Designing a minibinder against a Rickettsiella DUF2750 protein

A phenylalanine with aspartate and glutamate side chains close by gave this site its character, offering both a nonpolar surface and negative charge. It belonged to the target, a DUF2750 domain-containing protein from Rickettsiella, and the binder was a 76-residue minibinder.

Target sequence: MIVKCNKIISPVTKEDLGDKSLWLVKGNKYVILALDWSSKDGIEAYIQTEHYKEPRFISLNGFEFISQMIPSSWAIKIQELGDEKIITMLPASWSHDGFFEDVENQELKAIELFNKEVEQIYREESII

Starting binder: MIDQVLVNVSVPTGSDGPLSEEELARLLKKAREKALKKLRRRGYVADEDTDLSIRSMYQSGGKLYVRYRALVEPAN

This is the structural model for those sequences.
């Protein structure tokens, strides 16, 4: 799944920021690693950029879908928090307890698993 | 400028049983403090006034797992 950045939208003001971003470039394409939907926040995604090794969690407001191919490793996780429903699509191996906490804490096995799934997604999109 | 980041933390519950409202509030306070420390370590301005909302939460294996959405600025 690939998106193109047409506008950079502030998560706070919802305004077009023009070209003001540390990691997003207007006109660039990004590979989606995981996809979230919530009734409150709409469609959001994990992407990886060349400037940062860690993935960025962004709103897809102002983005255009270039490829809607679903990564073969993805599973669907549905959660409820109060009256809000949250739908997450991510590699099934990332769904175990504490995985993202372990990645954030630079746990070697979690990082290896993270990178393995990223590499697989990139292969399926014929990027590598 | 304001950045949107996810922060994932866990705190021990002491049991796998249901949490009372008071126990949950106490654990969420600890989880929030842990998330703020992680955000500061990652180079963000993070304090008591930081916009930090729960995106998901569940209990498993004697821990409460909390995923926060943070709206934060770089410290420099």
């Amino acid at each position: 799944m690939i998106v193109k950045c047409n506008k950079i939208i502030s998560p706070v003001t919802k305004e077009d920021l023009g070209d003001k971003s540390l990691w997003l470039v207007k006109g660039n394409k990004y590979v989606i690693l995981a996809l979230d939907w919530s009734s409150k926040d709409g469609i959001e995604a994990y992407i990886q950029t060349e400037h940062y090794k860690e993935p960025r969690f962004i709103s897809l407001n102002g983005f255009e879908f270039i490829s809607q191919m679903i990564p073969s490793s993805w599973a669907i996780k549905i959660q409820e928090l109060g009256d809000e429903k949250i739908i997450t699509m991510l590699p099934a191996s990332w769904s175990h307890d504490g995985f993202f906490e372990d990645v954030e804490n630079q746990e070697l096995k979690a990082i290896e698993l993270f990178n393995k799934e990223v590499e697989q997604i990139y292969r399926e999109e014929s990027i590598i | 400028m304001i950045d949107q980041v996810l922060v994932n933390v866990s705190v021990p519950t002491g049991s796998d049983g249901p949490l009372s409202e008071e126990e949950l509030a106490r654990l969420l306070k600890k989880a929030r403090e842990k998330a703020l420390k992680k955000l500061r370590r990652r180079g963000y301005v993070a304090d008591e006034d930081t916009d930090l909302s729960i995106r998901s939460m569940y209990q498993s294996g004697g821990k409460l797992y909390v995923r926060y959405r943070a709206l934060v600025e770089p410290a420099n």

Every structure and binding outcome here was computed from modelled interfaces, and none was measured. Each mutant was made from the incumbent, the best design so far, and compared with it.

The first mutant combined Y44R and R55Y. The binder's loop residue Y44 had hydrogen-bonded to target R56, while R55, on the second strand, formed salt bridges with target D36, D41 and E44 and lay against F57. The pair produced far looser predicted binding. The new tyrosine hydrogen-bonded to D36 and E44 but could not pair charges with them, and the new arginine sat near the like-charged R56. Either could have been responsible.

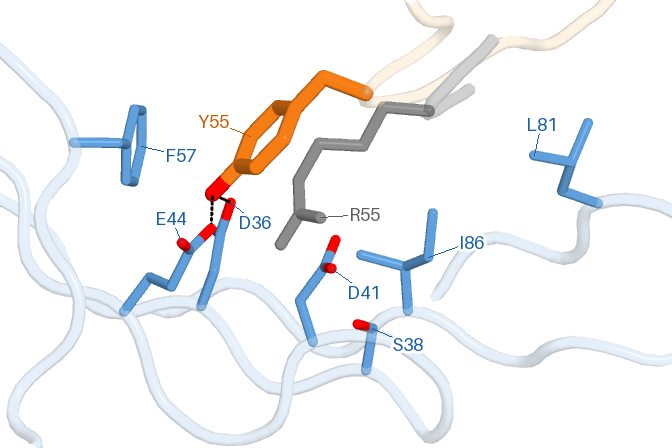
R55Y near target D36, D41, E44 and F57, with the old side chain gray, the new one orange and target residues blue. These views use one predicted model apiece and draw its polar contacts as dashes; the description keeps to bonds found in a majority of the models.

V5E replaced a first-strand valine that only grazed target R56. Carrying it, the binder was predicted to bind far worse. The glutamate formed a salt bridge with R56, but the binder's D3 lost its own, so the two acids may have competed for one partner.

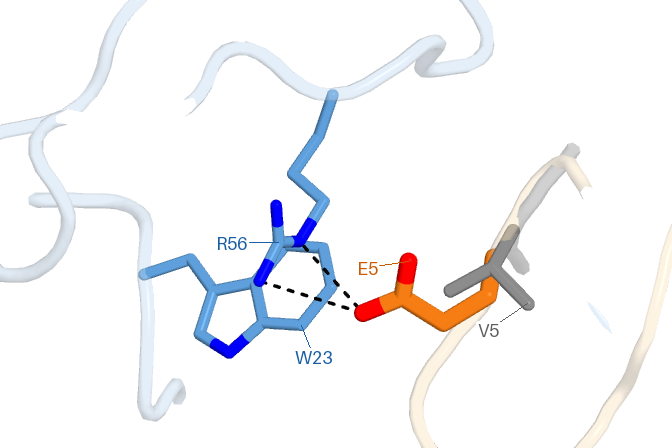
V5E with target W23 and R56.

N8V removed a first-strand asparagine that rested against target F100, E101 and E104 and hydrogen-bonded to E104, partly through the backbone. With this mutation, the binder was expected to hold the target far more loosely. No reliable pose emerged. Valine has no amide for hydrogen bonding, which probably mattered beside these glutamates.

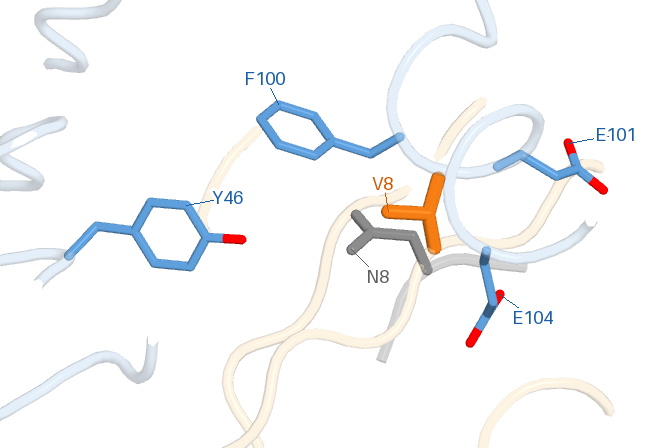
N8V with target Y46, F100, E101 and E104.

S56L changed a second-strand serine that scarcely reached target Q79. When it was put in, predicted affinity rose, and this mutant became the incumbent. Leucine lay against Q79, presumably covering surface that serine was too short to reach, although the binder's R67 lost contact with target F100.

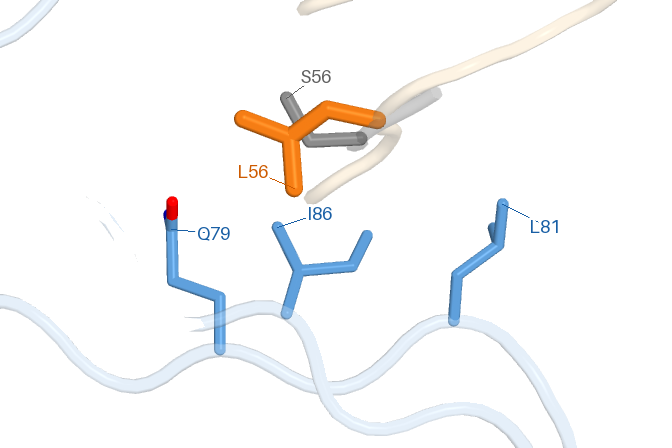
S56L with target Q79, L81 and I86.

M1R was then paired with N8V. The binder's terminal M1 had rested on target K20, S21 and L22, and N8 still sat against the helix bearing F100, E101 and E104. The pair produced far looser computed binding, with no dependable pose. Since N8V had done the same alone, little could be learned about M1R.

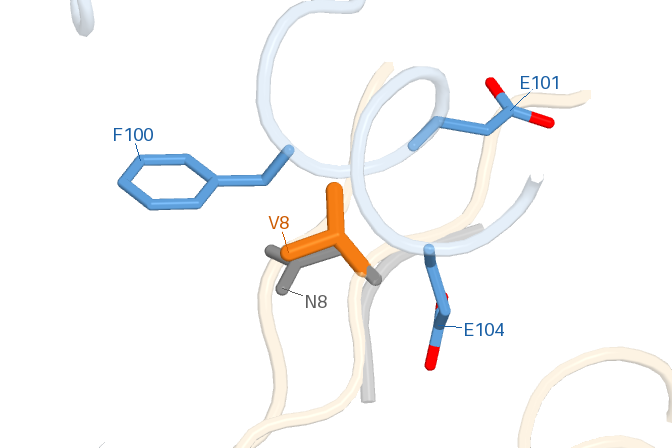
N8V with target F100, E101 and E104.

Y58M replaced a second-strand tyrosine that lay against target D97 and hydrogen-bonded to it. Carrying methionine, the binder was predicted to bind much worse than the incumbent. The new side chain only brushed target K77 and D97, suggesting that the ring, its hydroxyl or both had been useful.

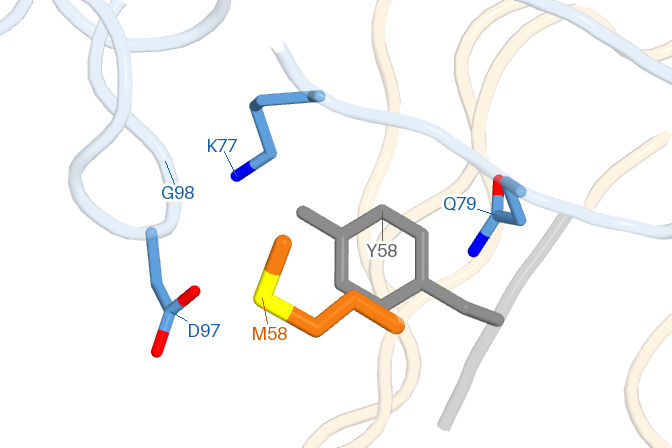
Y58M with target K77, Q79, D97 and G98.

V7H altered a first-strand valine at the fringe of target E104. The modelled binder then held the target far more loosely. Histidine made just as little contact, and the binder's I2 and R55 lost touch with target V12 and F57, respectively. These small changes did not explain so large a drop.

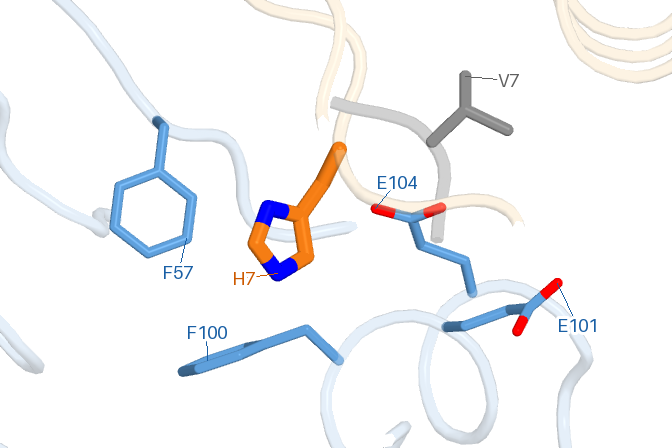
V7H with target F57, F100, E101 and E104.

Y65N removed a third-strand tyrosine that covered target D97 and G98. Predicted affinity fell sharply, and the binder could not be placed with confidence. A flat ring can lie close over a glycine, and asparagine was probably too small to do the same job.

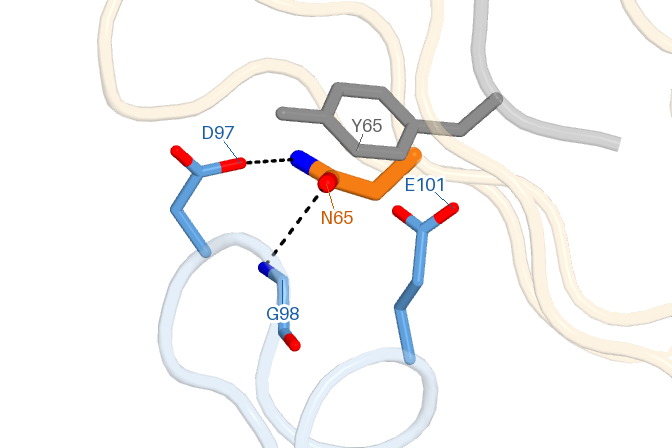
Y65N with target D97, G98 and E101.

L6R and R55K came together. The binder's first-strand L6 had leaned on target Y46 and F57, and R55 bridged target D36, D41 and E44 while touching F57. The pair produced tighter predicted binding and was carried forward. R6 kept the F57 contact and formed salt bridges with D36 and E44, while K55 paired with D41 and E44. Arginine plausibly suited position 6 because its hydrocarbon stem could meet the ring while its tip reached the acids, but the mutations were not separated here.

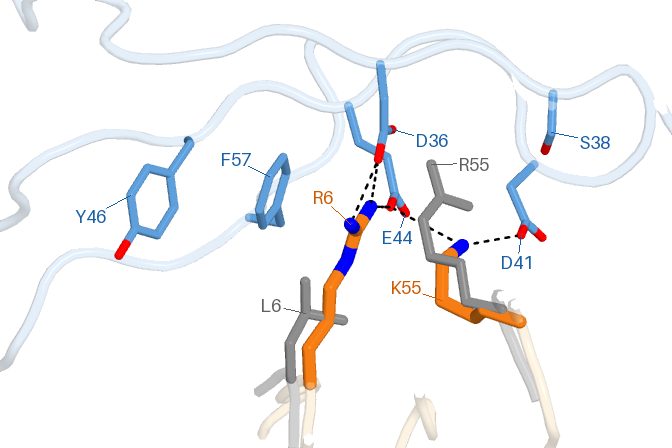
L6R and R55K with target D36, D41, E44, Y46 and F57.

V5R returned to the binder valine that grazed target R56. Carrying arginine, the binder was expected to bind much like the incumbent. R5 sat near the like charge of R56 at no evident net cost, perhaps because a long side chain at the edge of an interface can turn toward water. It was not kept.

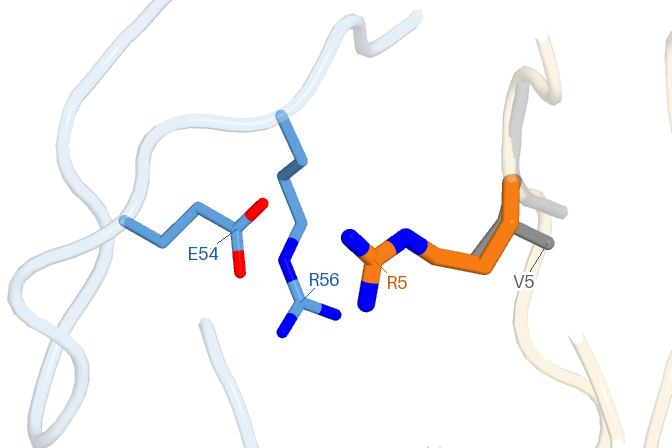
V5R with target E54 and R56.

R6Q was combined with L56V. The binder's R6 had engaged target D36, E44 and F57, and L56 now touched both Q79 and I86 of the target. With both mutations, the binder was predicted to bind more loosely. Glutamine kept F57 but lost the salt bridges, and valine kept Q79 but fell short of I86. Both losses could have contributed.

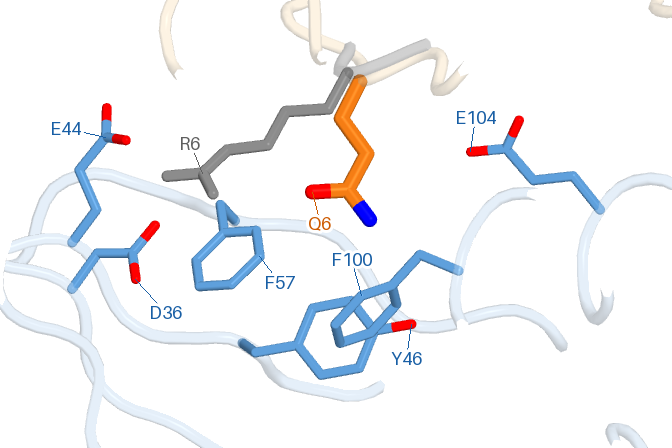
R6Q with target D36, E44, Y46 and F57.

M57K and R67F changed a second-strand methionine resting on target L81 and a third-strand arginine only just reaching target F100. Computed affinity fell. Lysine hardly touched L81, and phenylalanine found no stable partner. Giving up the nonpolar contact with L81 was one possible cause, though neither mutation was tested alone.

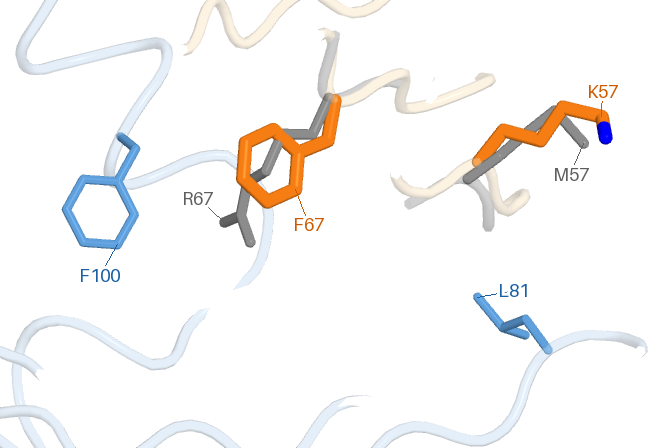
M57K and R67F with target L81 and F100.

R6L and L56S restored two starting residues, removing the arginine that met target D36, E44 and F57 and the leucine on target Q79 and I86. The pair produced looser predicted binding. L6 returned to target Y46 and F57 without salt bridges, and S56 made only glancing contacts. Because K55 remained, R55K alone evidently could not match the incumbent.

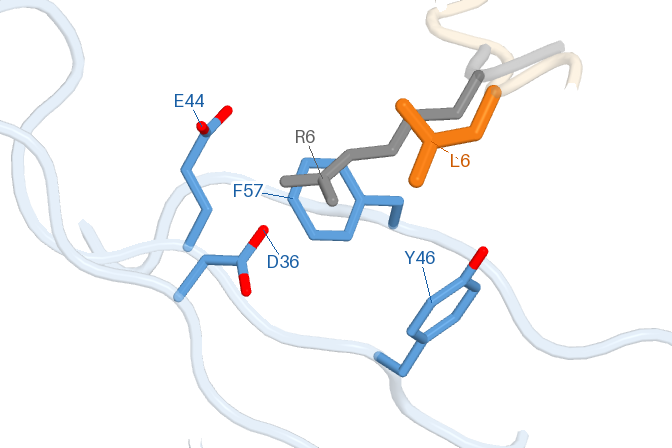
R6L with target D36, E44, Y46 and F57.

Y44F took the hydroxyl from the binder's loop tyrosine, which by now scarcely met target R56. Carrying it, the binder was predicted to bind about as well, and the incumbent stayed. Phenylalanine made no lasting target contact, so the hydroxyl had apparently been contributing little.

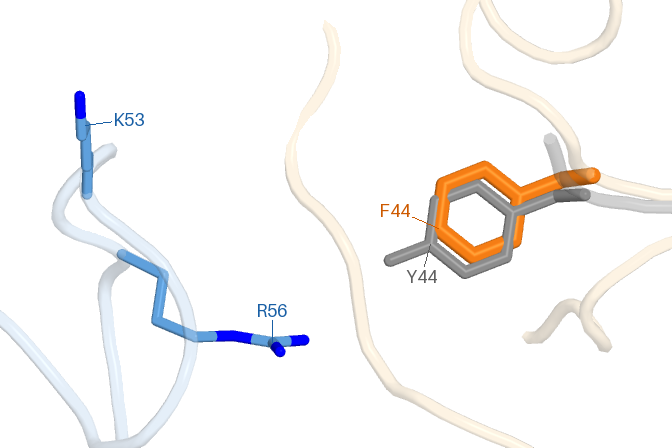
Y44F with target K53 and R56.

S10D was paired with K55E. The binder's first-strand S10 had hydrogen-bonded to target E101 through both side chain and backbone, and K55 bridged target D41 and E44. This mutant was expected to bind far more loosely, and it had no reliable pose. Each mutation put an acid where target acids lay, making repulsion a likely cause at either site.

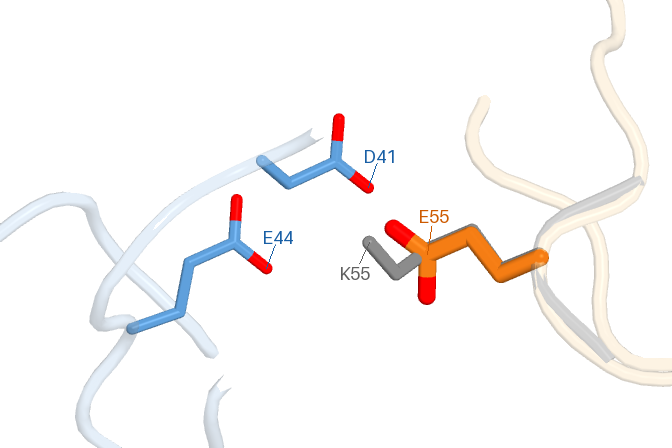
K55E laid onto the incumbent's pose, with target D41 and E44.

R42E and Y44H changed a helix arginine and the nearby loop tyrosine, in marginal contact with target E104 and R56, respectively. Predicted affinity held, and neither was adopted. The binder's E42 had no steady partner and H44 merely brushed target Y52, consistent with both positions being peripheral in this design.

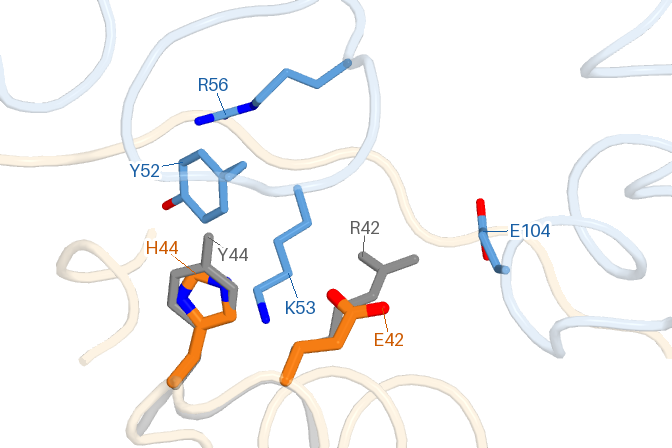
R42E and Y44H with target Y52, K53, R56 and E104.

R6A and R69Q removed two binder arginines, one engaging target D36, E44 and F57, and the other, on the third strand, bridging target D41. The pair produced looser modelled binding. Both replacements barely reached the target. The binder's R67 picked up D36 and F57, but apparently could not make up for the lost charges.

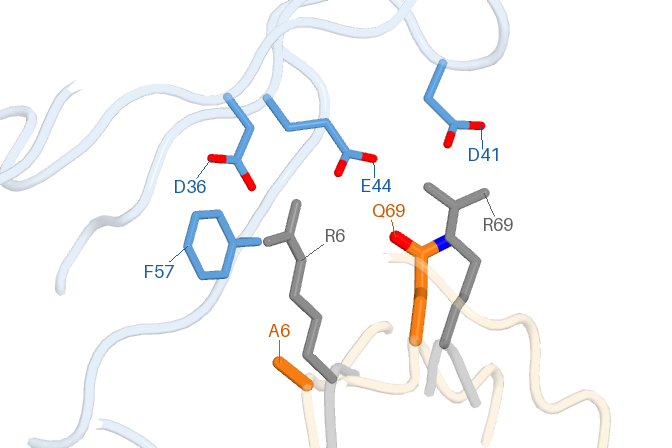
R6A and R69Q with target D36, D41, E44 and F57.

Q4K came with K38S. The binder's first-strand Q4 had rested on target P11 and hydrogen-bonded to E44, while the helix residue K38 bridged target E104 and hydrogen-bonded to N105. Carrying both, the binder was predicted to bind better and became the incumbent. K4 kept P11, formed a salt bridge with E44 and made a backbone hydrogen bond to target R56. S38 scarcely touched N105, which the binder's R41 took over, and K55 lost its bridge to E44. The new charge at position 4 was a plausible source of the gain, but it was not isolated.

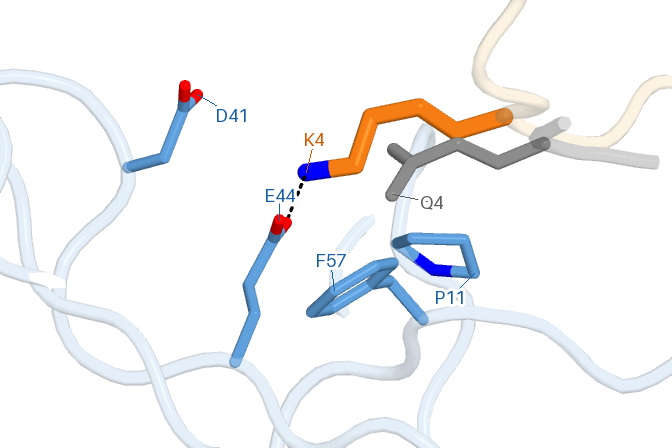
Q4K with target P11, D41, E44 and F57.

K34E and Y58F changed a helix lysine bridging target E101 and the tyrosine hydrogen-bonded to target D97. Predicted affinity fell steeply. E34 had no stable contact, and the binder's S10 also lost its hydrogen bonds to E101. F58 lay against target L81 and D97 but lacked the hydroxyl. Charge reversal, the missing hydrogen bond or both could have been the cause.

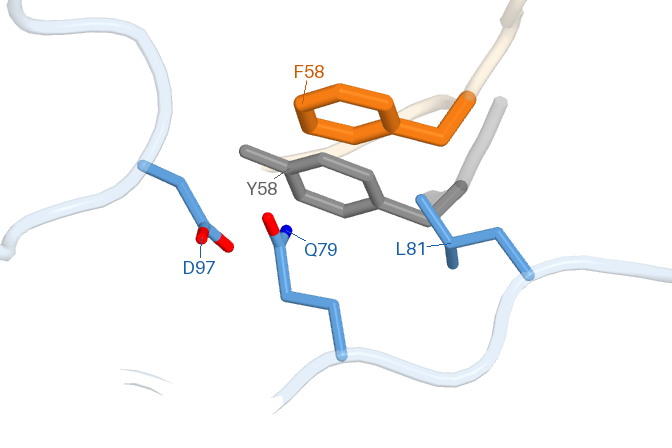
Y58F with target Q79, L81 and D97.

The best design overall carried Q4K, L6R, K38S, R55K and S56L. It had a confidently modelled interface and was predicted to bind far better than the start.

Final binder: MIDKVRVNVSVPTGSDGPLSEEELARLLKKAREKALKSLRRRGYVADEDTDLSIKLMYQSGGKLYVRYRALVEPAN

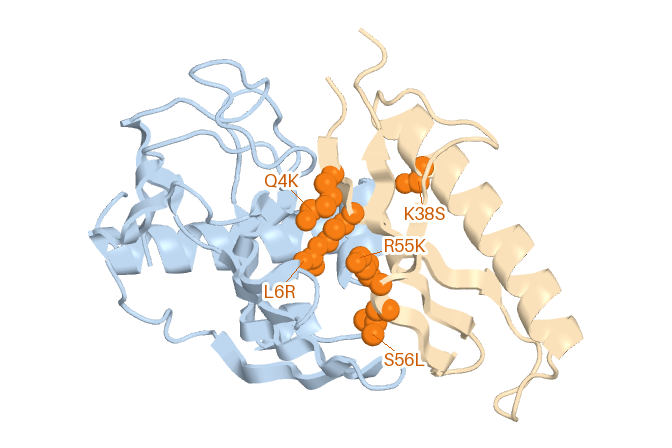
The final complex, with the target pale blue, the binder pale orange and side chains that differ from the start as orange spheres.

The predictions favored long, positively charged side chains facing the target's D36, D41 and E44, supplied by binder K4, R6 and K55, with R6 also lying against target F57. Along the target's acidic helix they favored the hydrogen-bonding asparagine at binder position 8 and, on evidence from paired mutations, S10 and K34 beside E101. They preferred tyrosines at binder positions 58 and 65 over the target's D97 loop, and leucine at 56 to reach target Q79 and I86.

Binder positions 42 and 44 tolerated change where their contacts were marginal, but slight contact was no guarantee, as V5E and V7H showed. The predictions argued against placing acids opposite the target's acids, shrinking the contacting tyrosines, replacing N8 with a nonpolar residue, or adding a salt bridge at the expense of an existing one.